# Mutating a nanobody against an antibiotic biosynthesis monooxygenase

The target is an antibiotic biosynthesis monooxygenase from Actinomycetota.

Target sequence: MTVVLAVTWVAREGEGDAVAALLRQLMPLSRAEPGCLQYDAHRDPEEPNTFFLFERYADDDALDAHSGSDYFRELVLGQALPLLASRQRTTLTPLT

Starting nanobody, numbered sequentially along the chain: QVQLVESGGGLVQAGGSLRLSCAASGFTSRIFATGWYRQAPGKEREFVAAIVRAGGTTYYADSVKGRFTISRDNAKNTVYLQMNSLKPEDTAVYYCAVDENMSITDAEGYDYWGQGTQVTVSS

Modelled complex:
Amino acid sequence: MTVVLAVTWVAREGEGDAVAALLRQLMPLSRAEPGCLQYDAHRDPEEPNTFFLFERYADDDALDAHSGSDYFRELVLGQALPLLASRQRTTLTPLT
Amino acid sequence: QVQLVESGGGLVQAGGSLRLSCAASGFTSRIFATGWYRQAPGKEREFVAAIVRAGGTTYYADSVKGRFTISRDNAKNTVYLQMNSLKPEDTAVYYCAVDENMSITDAEGYDYWGQGTQVTVSS
Repeated sequence: MTVVLAVTWVAREGEGDAVAALLRQLMPLSRAEPGCLQYDAHRDPEEPNTFFLFERYADDDALDAHSGSDYFRELVLGQALPLLASRQRTTLTPLT
Repeated sequence: QVQLVESGGGLVQAGGSLRLSCAASGFTSRIFATGWYRQAPGKEREFVAAIVRAGGTTYYADSVKGRFTISRDNAKNTVYLQMNSLKPEDTAVYYCAVDENMSITDAEGYDYWGQGTQVTVSS
């Protein structure tokens, strides 16, 4: 069953451009995964420290492959999380 | 929804060991991380340890680093906290919690909480 994530990241003051740069690295890496169907990052033009990610994975195993990857550990856990003031991740079911 | 069942608490002498278990059921594939928190009487709840489900990255509070080890059993959807070299100040109710939001050490971001298990360390 397709797994859909709606993700909001809010960078700490002064860290918005660093978070944007990390997301630019994450998009091609994520999109290259066989089970990643969609990975789109967006920056709020009115709130430049706020980012919205829309992600789709083929199934739970595909999401686990993404979250368990070396680049996720290095870029997300190791670099992005310390730069974030808040984060929200909502798991959704597609309407069909 | 995720349901959590803690076990393994009890009374132990200082210097001793306990192993806590947190068994998860329900939509467990949505778990990003599982954490342990503790609360002593009259104190605020504090972070102890967390483990990211995929890849197994671990986090520890400074007060327990080197003494406690968090681990996960993939086959049983169970997270363990091995507590070694226990001290009287480790006495608390220990809570297991599930994080779907990548909060890791931020209790406000944890979505589901167990009912707690008492750990008492005597001098």

Every structure and binding outcome here comes from computation rather than experiment.

## The binder's loops and the target strand at Arg89

With Arg30Ala/Thr57Lys, the binder is predicted to grip the target less well than the starting design, which remains the template. In CDR1, Arg30 rests on target Thr91, whereas Ala30 makes a backbone hydrogen bond to target Arg89. In CDR2, Lys57 keeps threonine's contact with target Leu77 but brings a positive charge near target Arg73, a plausible source of repulsion.

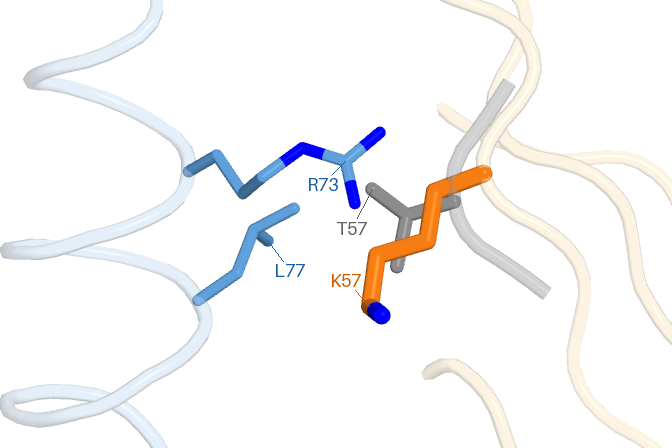
Thr57Lys beside target Arg73 and Leu77, with the old side chain gray, the new one orange and target residues blue. These views use one predicted model apiece and draw its polar contacts as dashes; only those that persist from model to model count as bonds in the text.

Carrying Ala54Gln/Gly55Tyr, the binder is expected to bind far worse than the template. Ala54 lies against helical target residues Asp64 and Ser67, and Gly55 grazes target Gly68. The variant has no reliable modelled pose, perhaps because larger side chains crowd this close approach.

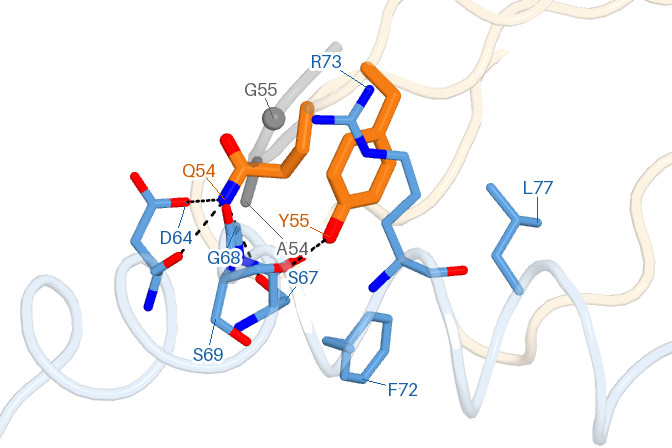
Ala54Gln/Gly55Tyr near target Asp64, Ser67 and Gly68.

After Arg30Ser/Asn101Gln/Ala107Glu, the binder is predicted to hold the target more tightly, and this variant becomes the template. Ser30 trades packing on target Thr91 for a backbone hydrogen bond to target Arg89. In CDR3, Gln101 preserves asparagine's hydrogen bond to the Arg89 backbone, and its longer side chain also packs on target Gln88 and Arg89. Position 107 makes no lasting contact either way. The credit cannot be divided among the mutations.

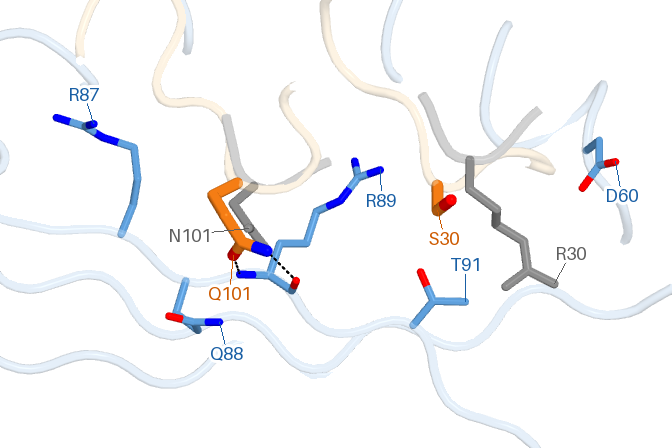
Arg30Ser and Asn101Gln near target Gln88, Arg89 and Thr91.

The Ser30Trp/Tyr59Trp/Ser103Ala mutant looks like a large step backward in predicted binding. Trp30 keeps the backbone bond to target Arg89, Trp59 presses on target Leu77 where tyrosine only brushes it, and position 103 still skims target Arg87. Binder Asp106 even gains a salt bridge to Arg87, so the contacts do not explain the loss.

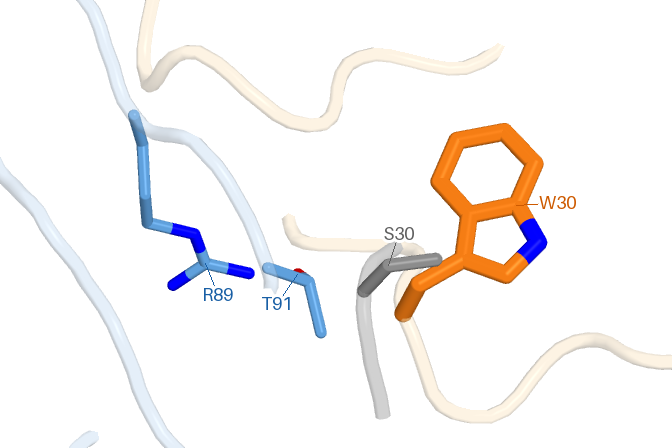
Ser30Trp beside target Arg89 and Thr91.

Ile31Ala/Glu100Asp/Asp106Gly is likely a major setback for modelled binding. Ala31 gives up isoleucine's light touch on target Arg89, and Asp100 loses glutamate's backbone hydrogen bond to that residue. Position 106 has no steady contact before or after. Keeping the negative charge at 100 does not preserve the bond, which suggests that loop geometry matters.

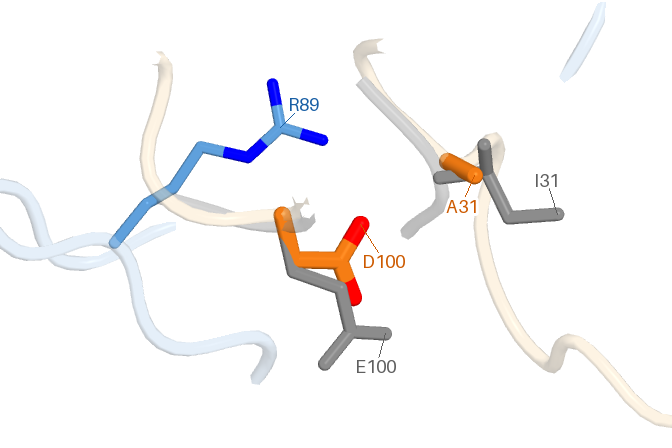
Ile31Ala and Glu100Asp near target Arg89.

## The nonpolar patch around target Leu77

The Val52Leu/Ile104Ser variant is computed to engage the target far less strongly than the template, and no dependable pose emerges. In the template, Val52 grazes target Leu77 and Ile104 packs on target Leu81. A small, polar serine may leave that leucine uncovered, although the added bulk at 52 could also contribute.

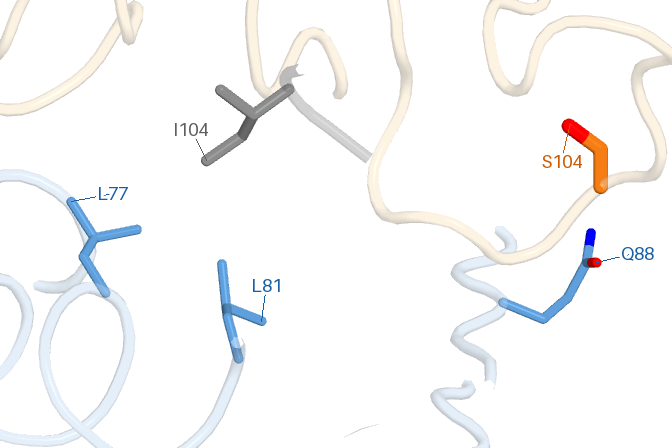
Ile104Ser, overlaid on the earlier design's pose, near target Leu77, Leu81 and Gln88.

With Ser30Ala/Tyr59Leu, the predicted grip is much weaker and the pose becomes uncertain. Ser30 bonds to target Arg89 through the backbone, and Tyr59 just reaches target Leu77. Alanine makes that same bond in the first variant, so suspicion leans toward Leu59, without proof.

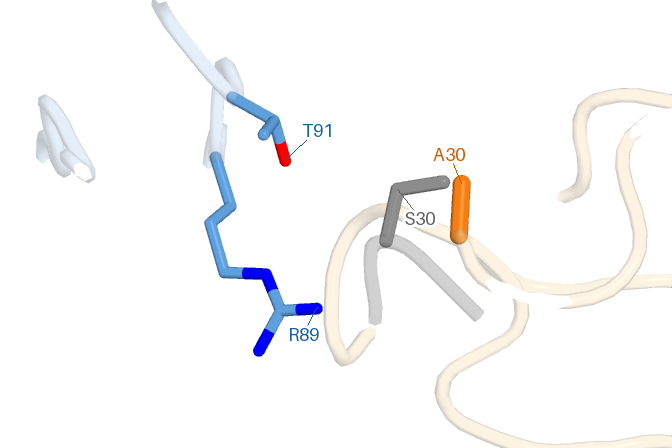
Ser30Ala near target Arg89 and Thr91.

Carrying Ser29Val/Phe32Leu/Ile104Gln, the binder is expected to bind far worse, again without a trustworthy pose. Valine lacks the hydroxyl available for Ser29's hydrogen bond to target Asp60. Leucine replaces the ring that sits on target Phe72 and Leu77, and glutamine puts a polar group where Ile104 meets target Leu81. Any of these could be costly.

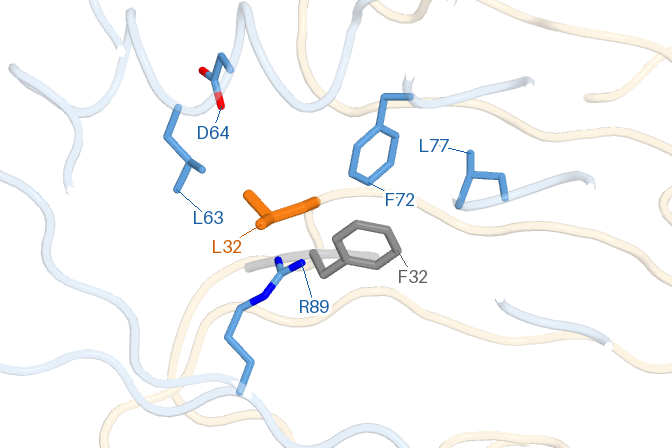
Phe32Leu among target Leu63, Phe72, Leu77 and Arg89.

## CDR3 along the target strand

After Thr28Val/Glu100Thr, the binder is predicted to hold on more tightly, and both mutations pass into the template. Position 28 has no steady contact before or after, while Thr100 retains the backbone bond to target Arg89, so that bond needs no acidic side chain. Binder Phe32 and Met102 now pack on Arg89, and Phe27 on target Thr91, although Met102 stops packing on target Arg87. The gain may reflect better seating of the loops.

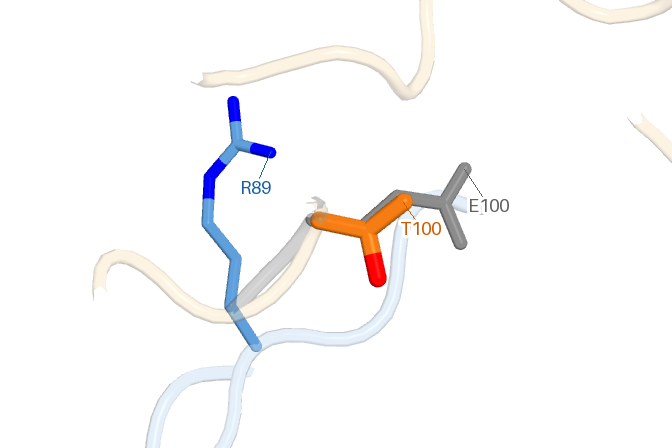
Glu100Thr beside target Arg89.

The Gln101Glu/Ser103Trp mutant looks about even with the template in predicted binding and is not carried forward. Glu101 reproduces glutamine's contacts with target Gln88 and Arg89. Where Ser103 skims target Arg87, Trp103 packs on target Ser86 and Arg87 and hydrogen-bonds to the Arg87 backbone. The extra contact brings no net benefit.

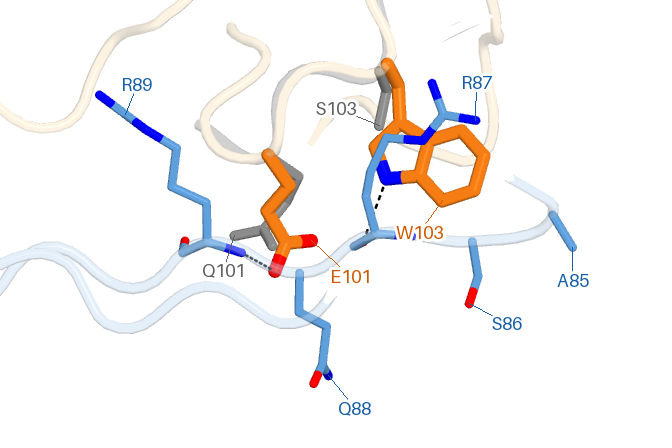
Gln101Glu/Ser103Trp along target Ser86, Arg87, Gln88 and Arg89.

## The surface around target Phe72

Ser29His/Phe32Glu is likely a severe setback, with no credible binding pose predicted. In this template Ser29 only brushes target Asp60 and Leu63, whereas Phe32 packs on target Phe72, Leu77 and Arg89. Glutamate probably suits that largely nonpolar site poorly, despite the nearby arginine, and histidine may add crowding.

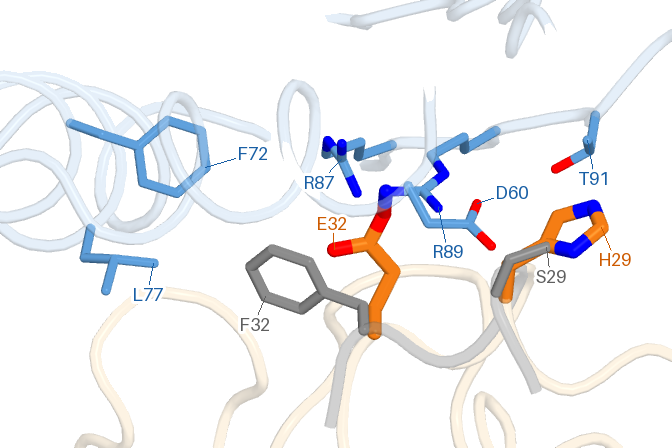
Ser29His/Phe32Glu near target Asp60, Phe72, Leu77 and Arg89.

The Phe32Met/Met102Asp variant is computed to engage far less strongly and finds no reliable pose. Both original side chains lie on target Phe72 and Arg89, with Met102 also covering target Leu81. Losing the ring and placing a charge against nonpolar residues could each disrupt this shared cluster.

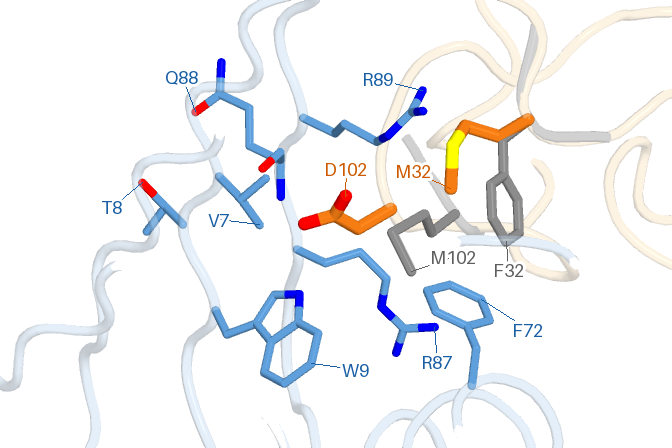
Phe32Met/Met102Asp, overlaid on the earlier design's pose, near target Trp9, Phe72 and Arg89.

With Phe32Tyr/Ala54Ser, the predicted grip is far weaker and the pose is unresolved. Each mutation adds only a hydroxyl, one to the ring on target Phe72 and Leu77, the other to the methyl against target Asp64 and Ser67. One or both sites may lack room for it or a partner to bond with.

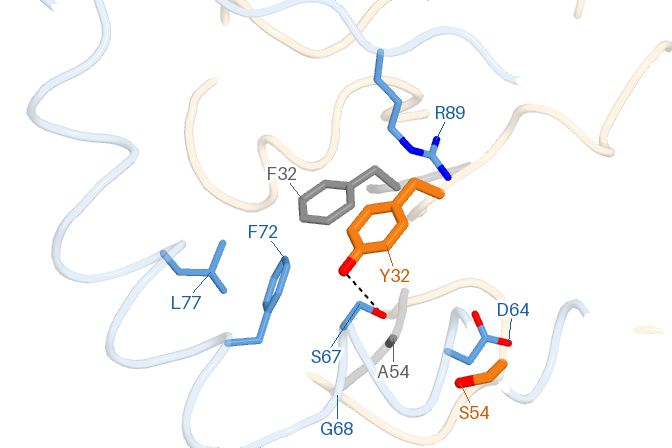
Phe32Tyr/Ala54Ser near target Asp64, Ser67, Phe72 and Leu77.

## The target helix at Asp60 and Asp64

Carrying Arg53Tyr/Thr57Ile/Gln101Tyr, the binder is expected to bind far worse than the template. Tyr53 forfeits arginine's salt bridge to target Asp64, and position 57 shifts from target Leu77 to Arg73. Tyr101 reaches further, to target Val7, Trp9 and Arg87, but the hydrogen bonds from binder positions 30 and 101 to target Arg89 disappear. These losses appear to outweigh the new packing.

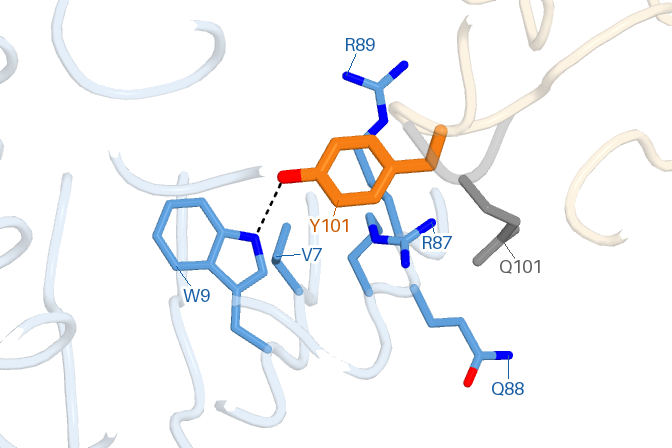
Gln101Tyr among target Val7, Trp9, Arg87, Gln88 and Arg89.

After Phe27Leu/Arg53Val/Ile104Leu, the predicted hold is much looser. Leu104 packs on target Leu81, which isoleucine only grazes in this template, but Leu27 loses target Thr91 and Val53 cannot pair with target Asp64. That salt bridge is missing from both variants at 53, suggesting that it matters, though neither isolates it.

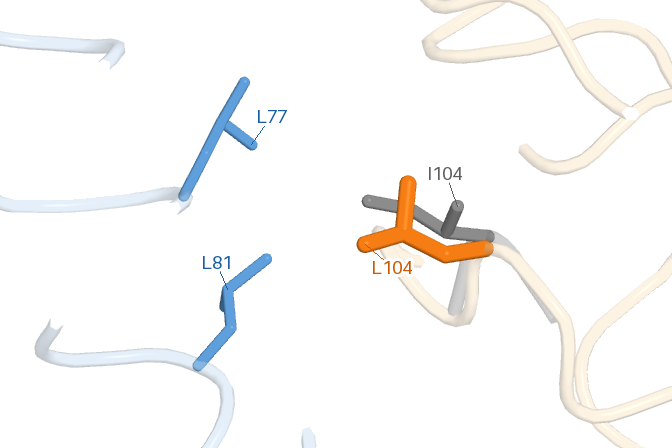
Ile104Leu beside target Leu77 and Leu81.

The Ser29Thr/Ala54Gly mutant looks like an improvement in predicted binding and becomes the template. Ser29 barely reaches target Asp60 and Leu63, whereas Thr29, with its extra methyl, packs on target Val3. Gly54 exchanges alanine's packing for a backbone hydrogen bond to target Asp64. Binder Arg53 gains a salt bridge and a hydrogen bond to target Asp60 and packs on Leu63. Removing the side chain at 54 may let CDR2 settle closer, though Thr29 could share the credit.

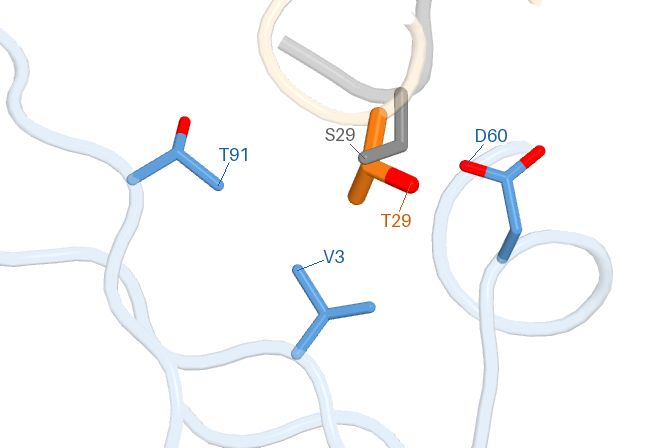
Ser29Thr near target Val3, Asp60 and Thr91.

## What the target wants from a binder

The best design carries Thr28Val/Ser29Thr/Arg30Ser/Ala54Gly/Glu100Thr/Asn101Gln/Ala107Glu. Its modelled interface is confident, and it is predicted to bind far better than the starting nanobody.

Final sequence: QVQLVESGGGLVQAGGSLRLSCAASGFVTSIFATGWYRQAPGKEREFVAAIVRGGGTTYYADSVKGRFTISRDNAKNTVYLQMNSLKPEDTAVYYCAVDTQMSITDEEGYDYWGQGTQVTVSS

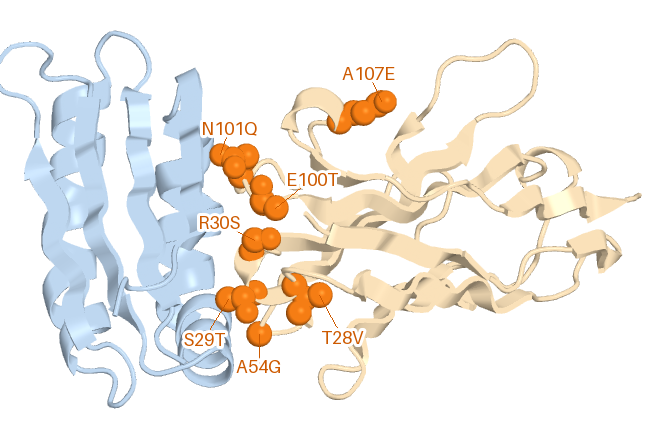
The final complex, with the target pale blue, the binder pale orange and side chains that differ from the start as orange spheres.

Along the target strand, the predictions favor hydrogen bonds involving the backbone, from binder Ser30, Thr100 and Gln101 to Arg89 and from Met102 to Arg87. Nearby, binder Phe27 and Thr29 supply packing on target Thr91 and Val3.

Over target Phe72, Leu77 and Leu81, they favor nonpolar side chains, chiefly binder Phe32 and Met102, with Thr57 and Ile104 alongside. Every variant replacing Phe32 loses its reliable pose, although each also carries other mutations.

At the acidic helix, they favor arginine at binder position 53, pairing with target Asp60 and Asp64, and glycine at 54. The binder's framework Arg72 also pairs with Asp64.

The predictions discourage side chains larger than alanine at binder position 54, polar replacements at 32, 102 or 104, and positive charge near target Arg73. Because the mutations come in groups, these preferences are inferences, and added contacts alone do not guarantee better predicted binding.